Tuning a nanobody against a Listeria Crp/Fnr regulator

In the starting model, a lysine on one of the target's helices meets three binder side chains at once: a glutamate, a phenylalanine and an arginine. The target is a Crp/Fnr family transcriptional regulator from Listeria, possibly just one domain of it, and the binder is a nanobody. Every structure and binding effect here is inferred by computation, and none is measured.

Target: MYSKDTLEIFSSNKNIIKMLKKEIKFNSYTHQERIKKGDRVELRSSYNEYVYLVTSGYMKYNHDLNYTDQYQFLISPGDIATLRLYDEMSTNRPACIALTDVVWWKIDFNFFKNVMLAEDPKNIILTYHMEVSRDKLYTNYLQNLLNSKQRVLLCILMFLDKGFHKSDNIIELPNFISYPLLAEFSSTSKTYTSDILSDLRKSEILVSTSKPWIITDVKKFMNIIEDEGVPKLY

Starting nanobody: EVQLVESGGGLVQPGGSLRLSCTASGMDIEFYTTGWYRQAPGNQRELAATITVDDEIYYADSVKGRFTISRDKNTVYLQMNSLKPEDTAVYYCHLAFKGRGLRRNHYWGQGTQVTVSS

Co-folded model of the target and the binder:
Amino acid sequence: MYSKDTLEIFSSNKNIIKMLKKEIKFNSYTHQERIKKGDRVELRSSYNEYVYLVTSGYMKYNHDLNYTDQYQFLISPGDIATLRLYDEMSTNRPACIALTDVVWWKIDFNFFKNVMLAEDPKNIILTYHMEVSRDKLYTNYLQNLLNSKQRVLLCILMFLDKGFHKSDNIIELPNFISYPLLAEFSSTSKTYTSDILSDLRKSEILVSTSKPWIITDVKKFMNIIEDEGVPKLY
Amino acid sequence: EVQLVESGGGLVQPGGSLRLSCTASGMDIEFYTTGWYRQAPGNQRELAATITVDDEIYYADSVKGRFTISRDKNTVYLQMNSLKPEDTAVYYCHLAFKGRGLRRNHYWGQGTQVTVSS
């Protein structure tokens, strides 16, 4: 059976681009795009047309139900923003919304598919993407089983995993985090989310008076995660 | 399994230079964010330098302009120039990999001592 590192390296954006670059037509069907912070990229018309490999920056994947965007999961550097064979789960205007400036590779779907028939005949890349997508949806399901405090803490733990490690015990959170975004991601009121952040500041765990937000005592934060029964998914 | 071996530490006078190396066995480090952390006695282990999978480089303010991180296929290097007594620490090689999974994997070396004394 495959090791996690083997699956992740083989399926990595870097390795996918190396495979595509073997083709003379690479530059005809693959190019980098820059997405400005706050821009919304609709994905309904993109399925079966393009594959998007995120190089830098962060996005949120949203559905537009009744013209109200609803968060589903975070898209991070190294993710595939979309890779779909068909669109049976489509709702009104599913989209990626840039939380920072983003750079991604936009790849013609048929070019991608034809190269993968030769380079990945066992569909390891597609299969691993489906496993990861299931794991992301599972975290959404788990939020239905958690109370509001647990959901907010789990979302902070997710951002901690993506943070910049200043030391063993000090991590800068990504610059795009705000209490409204955290409330959205955790499906919790802005007021209650703010109260939890205030408690973390009073405990000298969080500095959030300016960006980037900093977890100044990761060990103490992780003790809270354990004491509150928050699943360590991240 | 990932195994990280650091070398190149030692004793040096202020103003001197050292070159640290970290060799990763059994893997290609170009797929990892790689870096060096250091831990002085009584302190937490702090970032000195890192180079991302996309070759973006970051330095701590305390070492910027004096240290240079680089890498090849299986080795990451830290060139340390104009060394100061404050640079005295155990230096640890660090690899982090984030694929499409939920969390990053982190790998640490055993550390190599750097001592800068007058």

That lysine is K14, numbering sequentially along each chain rather than by an antibody scheme. Swaps are always in the binder, and the residues they touch are the target's. Each trial modifies the running best, initially the starting nanobody, and its swaps are dropped unless said to be kept.

We begin in CDR2 with D to H at position 54 and I to L at position 57. D54 grazes T55, and I57 has no lasting contact. Is this variant predicted to be tighter or looser?

Result: Much looser, as modelled. H54 rests on P77 and hydrogen-bonds to its backbone, while L57 stays clear. The pose shifts, and the binder's R45 loses its salt bridge to D168, but contacts elsewhere are also gained, leaving the decline unexplained.

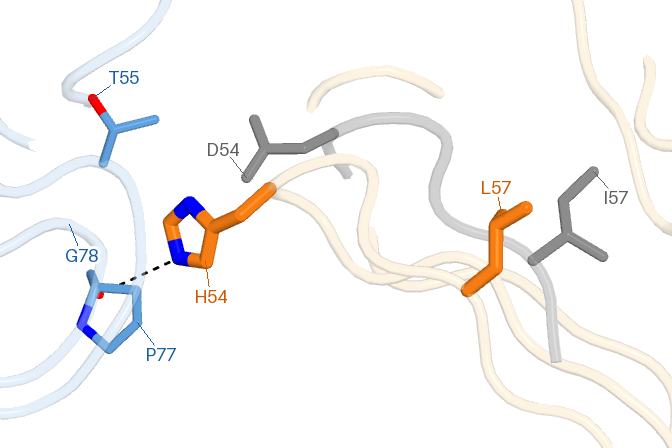
D to H at position 54 and I to L at position 57, with target T55, P77 and G78; old side chains are gray, new ones orange and target residues blue. Dashes in these pictures mark polar contacts in a single prediction; the description keeps to bonds found in a majority of the models.

Take M to P at position 27 in CDR1 and Y to D at position 107 in CDR3. M27 brushes D5, and Y107 hydrogen-bonds to it. Is weaker binding predicted?

Result: Yes, far weaker binding is predicted. No reliable pose emerges. Aspartate may repel D5, or proline may distort CDR1.

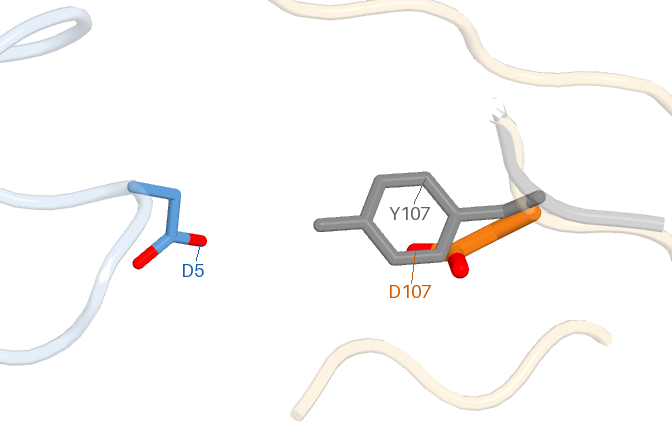
Y to D at position 107, with target D5.

Consider D to Y at position 54 and G to H at position 101. D54 grazes T55, and CDR3's G101 skims E8, Y128 and V132. Should we expect improvement?

Result: No, expect a decline. Y54 lies against T55, P77 and G78, but H101 makes only glancing contacts. The binder's R100 loses S11 and I80, perhaps because replacing the adjacent glycine reshapes the loop.

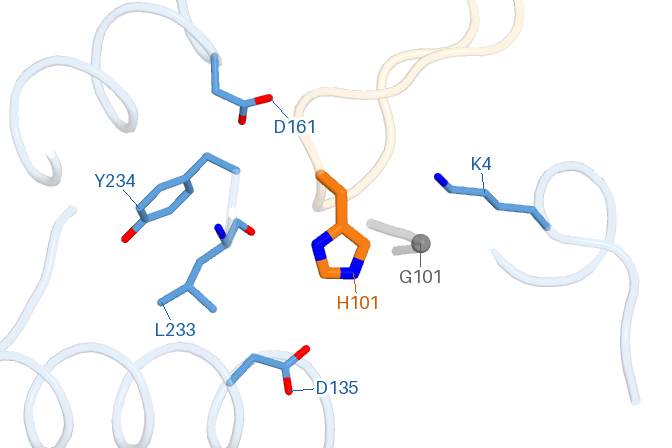
G to H at position 101, with target K4, D135, D161, L233 and Y234, the old binder overlaid on the new pose.

Now try V to Q at position 53 and D to H at position 54. The old residues lightly touch K14 and T55, respectively. Do the predictions make this worth synthesizing for tighter binding?

Result: Yes, likely worth it, and both swaps are kept. Q53's backbone hydrogen-bonds to K14, and H54 engages P77. In a shifted pose, the binder's D55 and K98 form salt bridges with K14 and D161. H54 also featured in the first trial, so the combination seems to matter.

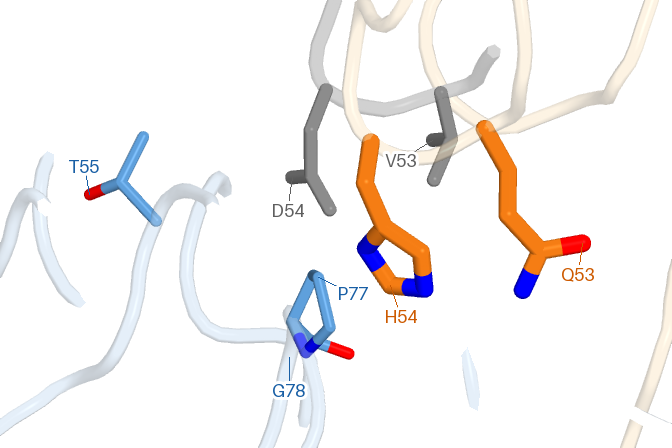
D to H at position 54 and V to Q at position 53, with target T55, P77 and G78, the old binder overlaid on the new pose.

Next come F to Y at position 31 and K to N at position 98. F31, in CDR1, leans on I9 and K14; K98, in CDR3, forms a salt bridge and hydrogen bond with D161. Would this improve our modelled hit?

Result: No, a predicted setback. Y31 touches I9 and S12 and hydrogen-bonds to K18, while N98 merely brushes E8. The binder's R103 and R104 also lose salt bridges, so a wider disturbance of CDR3 may be responsible.

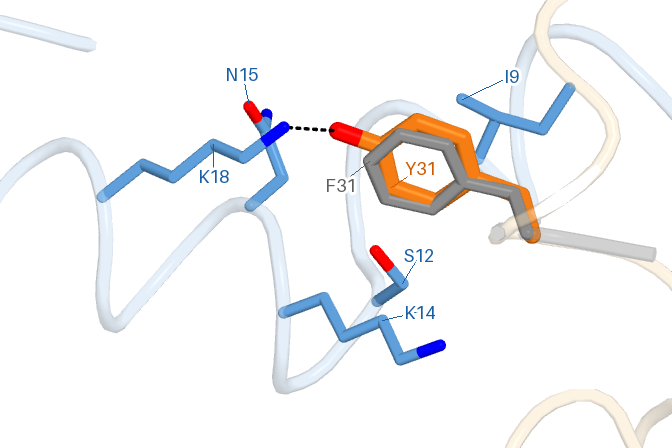
F to Y at position 31, with target I9, S12, K14, N15 and K18.

Pair F to Y at position 31 with N to T at position 105 in CDR3. F31 leans on I9 and K14, and N105 hydrogen-bonds to D5. Is the prediction tighter or looser binding?

Result: Tighter, as modelled, and both swaps are kept. Y31 preserves the ring's packing and adds a hydrogen bond to K18, while T105 only grazes D5. The hydroxyl may help, but its effect is not isolated.

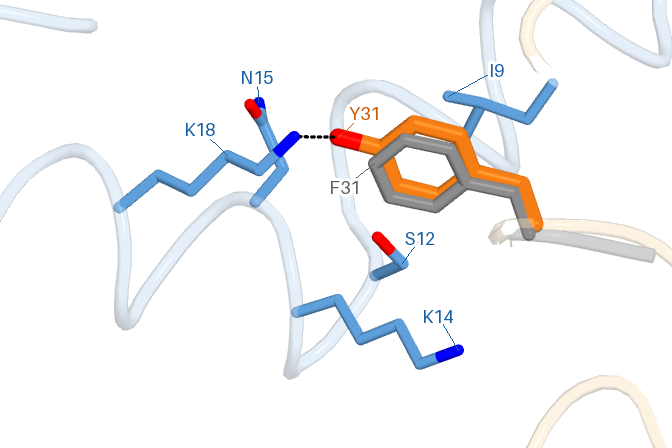
F to Y at position 31, with target I9, S12, K14, N15 and K18.

Take I to L at position 57 and H to Q at position 106 in CDR3. Neither old residue has a lasting contact. Is weaker binding expected?

Result: No, better binding is expected, and both swaps are kept. Neither new residue engages the target, so the effect is presumably indirect. Elsewhere, the binder's D28 pairs with K18, its Y31 reaches N15, and its Y37 hydrogen-bonds to H165's backbone.

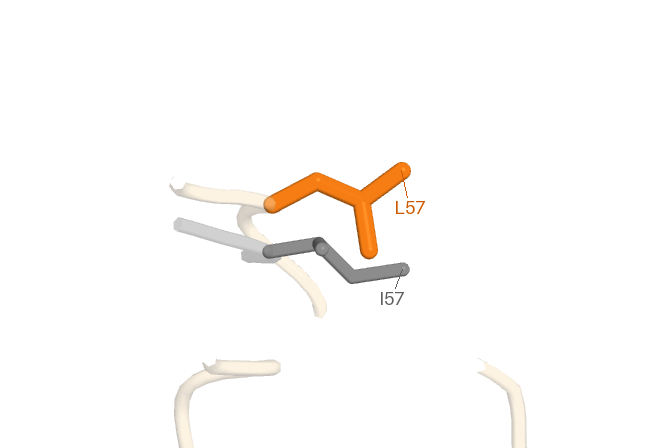
I to L at position 57, with no target residue near enough to draw.

Consider Q to E at position 53 and G to N at position 99. Q53's backbone bonds to K14, and CDR3's G99 skims E8. Should we expect improvement?

Result: No, expect a decline. E53 keeps the backbone bond but gains no salt bridge, and N99 brushes G163 and H165. The binder's Y31 loses K14 and N15, possibly because a side chain at 99 displaces neighbouring loops.

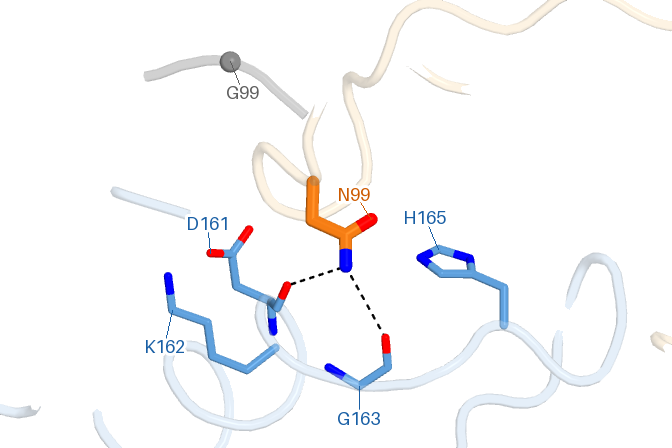
G to N at position 99, with target D161, K162, G163 and H165, the old binder overlaid on the new pose.

Try Y to F at position 31 and K to N at position 98. Y31 lies against I9, K14 and N15 and bonds to K18; K98 pairs with D161. Do the predictions justify synthesis for tighter binding?

Result: Probably not; predicted binding is about unchanged. F31 packs against all four residues, and N98 loses contact, while the backbone of the binder's L102 picks up D161. Neither the hydroxyl nor the K98 salt bridge appears essential here.

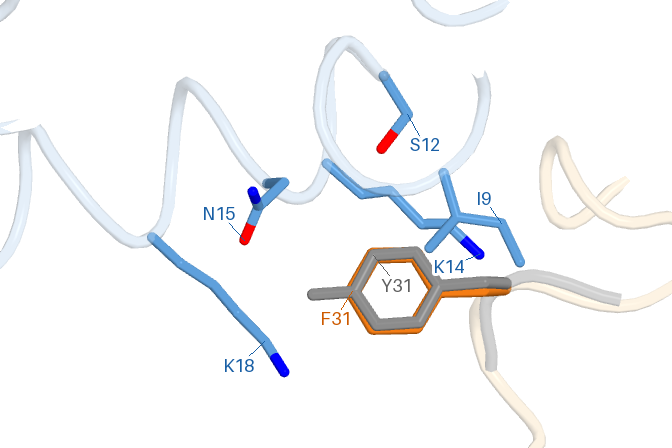
Y to F at position 31, with target I9, S12, K14, N15 and K18.

Within CDR3, take R to H at position 100 and T to S at position 105. R100 lies along E8, Y128 and V132, with salt bridges to E131 and D135; T105 now hydrogen-bonds to D5. Would this improve our modelled hit?

Result: No, a predicted setback. S105 keeps its bond. H100 retains much of the packing and hydrogen-bonds to D135, but both salt bridges go. This acidic patch probably prefers a long, positive side chain.

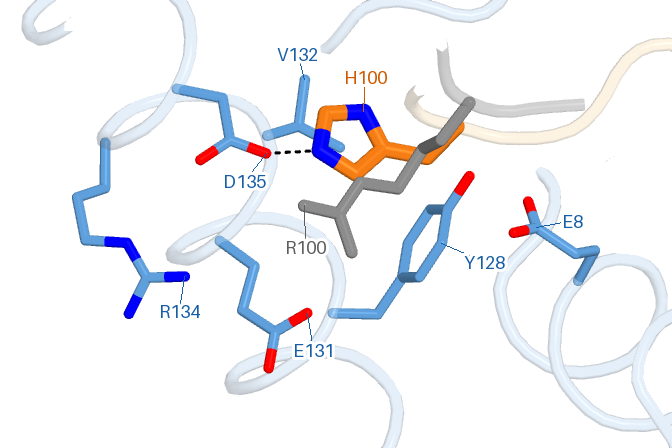
R to H at position 100, with target E8, Y128, E131, V132, R134 and D135.

Consider T to S at position 52 and G to N at position 101. CDR2's T52 grazes F164, and G101 skims D161, L233 and Y234. Is the prediction tighter or looser binding?

Result: Looser, as modelled. S52 loses contact, although N101 hydrogen-bonds to all three of glycine's neighbours. Those gains may come at the framework's expense, since the binder's Y37 and L47 lose their bonds to H165 and K166.

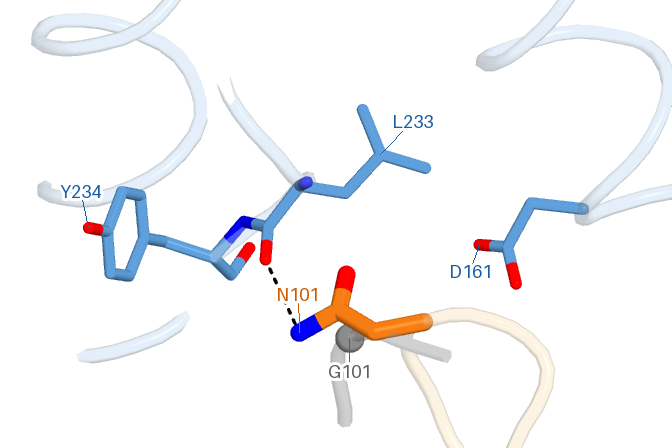
G to N at position 101, with target D161, L233 and Y234.

Now take Y to M at position 58 and T to N at position 105. CDR2's Y58 rests on F164 and E172 and hydrogen-bonds to the latter; T105 bonds to D5. Is weaker binding predicted?

Result: Yes, far weaker binding is predicted. N105 still bonds to D5, but M58 keeps only F164. Losing tyrosine's ring and hydroxyl is a plausible cause.

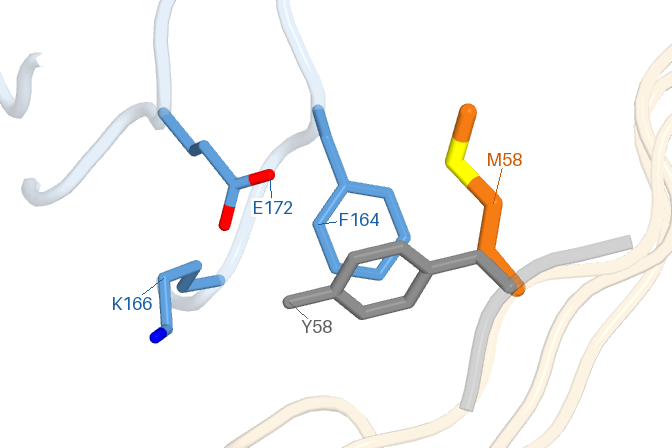
Y to M at position 58, with target F164, K166 and E172.

Try Y to R at position 31 and F to Y at position 97. Y31 spans I9, K14, N15 and K18, while CDR3's F97 covers D5, E8 and I9. Should we expect improvement?

Result: No, expect a steep decline. Y97 keeps its packing and adds a hydrogen bond to E8, but R31 holds only I9. A positive charge probably sits poorly beside two target lysines.

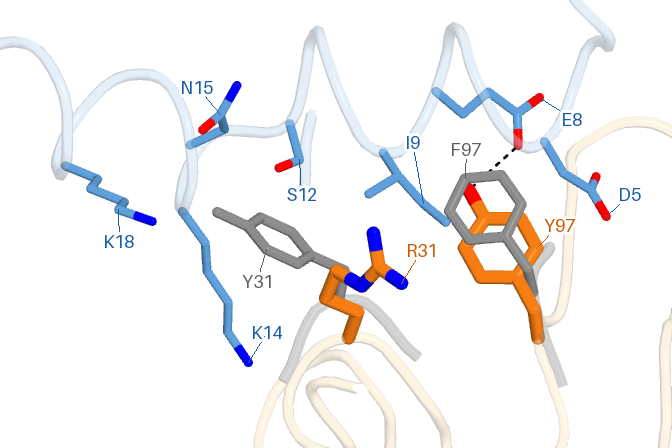
Y to R at position 31 and F to Y at position 97, with target D5, E8, I9, S12, K14, N15 and K18.

Take Y to W at position 31 and Y to E at position 58. Y31 spans I9, K14, N15 and K18, and Y58 holds F164 and E172. Do the predictions justify synthesis for tighter binding?

Result: No, it is predicted to bind far worse. W31 covers the same residues without the hydrogen bond, while E58 scarcely reaches F164. Glutamate offers no ring and may be repelled by E172, though tryptophan's bulk could contribute.

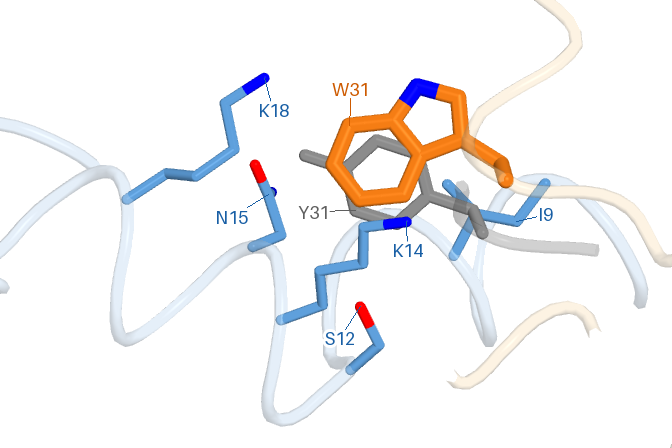
Y to W at position 31, with target I9, S12, K14, N15 and K18.

Consider D to M at position 55 and F to Y at position 97. CDR2's D55 forms a salt bridge with K14, and F97 covers D5, E8 and I9. Would this improve our modelled hit?

Result: No, a predicted setback. Y97 again bonds to E8, but M55 makes no lasting contact. The missing salt bridge is a likely cost, although Y97 is not tested alone.

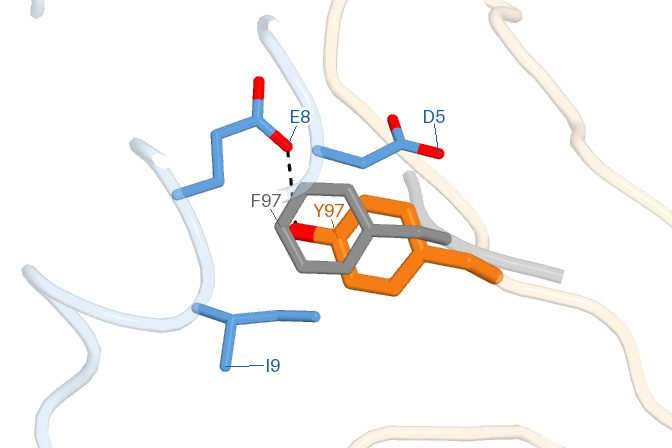
F to Y at position 97, with target D5, E8 and I9.

Try G to Q at position 99 and L to I at position 102. G99 skims E8, and CDR3's L102 nestles among L157, D161, K232 and Y234. Is the prediction tighter or looser binding?

Result: Much looser, as modelled. Q99 touches K4 and hydrogen-bonds to D5, but I102 only brushes K232 and Y234. Isoleucine's earlier branch may fit badly, or the loop may need glycine's flexibility.

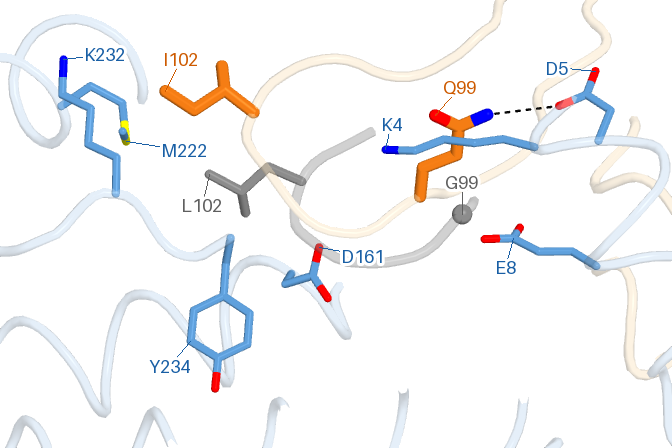
L to I at position 102 and G to Q at position 99, with target K4, D5, E8, D161, M222, K232 and Y234.

Take Y to L at position 32 and R to E at position 104. CDR1's Y32 rests on I9, and CDR3's R104 packs against and hydrogen-bonds to H165. Is weaker binding expected?

Result: Yes, far weaker binding is expected. L32 loses I9. E104 keeps H165 but brings negative charge close to D168. Lost packing and repulsion may both contribute.

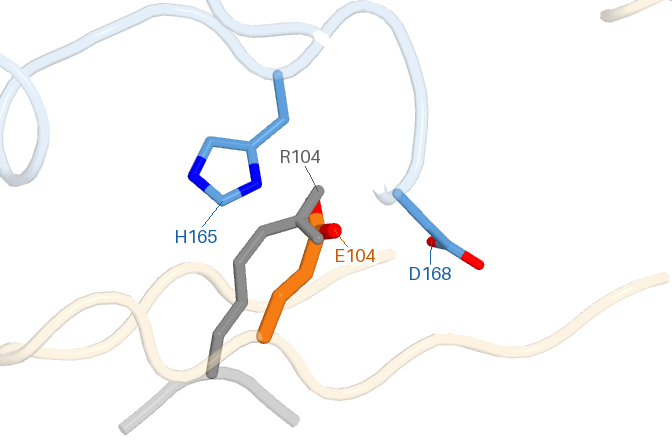
R to E at position 104, with target H165 and D168.

The overall best comes from the seventh trial and carries Y31, Q53, H54, L57, T105 and Q106. Its interface is modelled with confidence, and it is predicted to bind far better than the start.

Final nanobody: EVQLVESGGGLVQPGGSLRLSCTASGMDIEYYTTGWYRQAPGNQRELAATITQHDELYYADSVKGRFTISRDKNTVYLQMNSLKPEDTAVYYCHLAFKGRGLRRTQYWGQGTQVTVSS

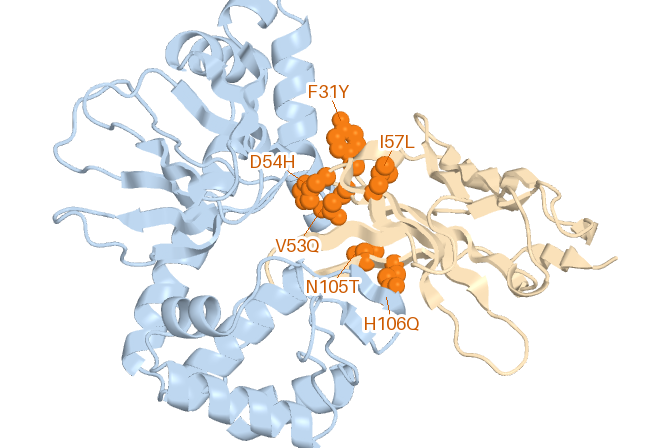
The final complex, with the target pale blue, the binder pale orange and the side chains changed from the start as orange spheres.

What does this target want? Since the swaps come in pairs, each preference is an inference. Around the target's I9, K14 and K18, the predictions favor tyrosine or phenylalanine at binder position 31, aromatic rings at 32 and 97, and acids at 28, 30 and 55. They favor arginine at 100 for the target's E131 and D135, leucine at 102 between its L157 and Y234, and tyrosine at 58 against its F164 and E172. The binder's H54 on P77 and its framework bonds to H165 and K166 complete the modelled interface.

The predictions discourage positive charge at binder position 31, negative charge at 104, and replacing the glycines at 99 and 101. They favor preserving the whole arrangement of contacts, because an added hydrogen bond often accompanies losses elsewhere.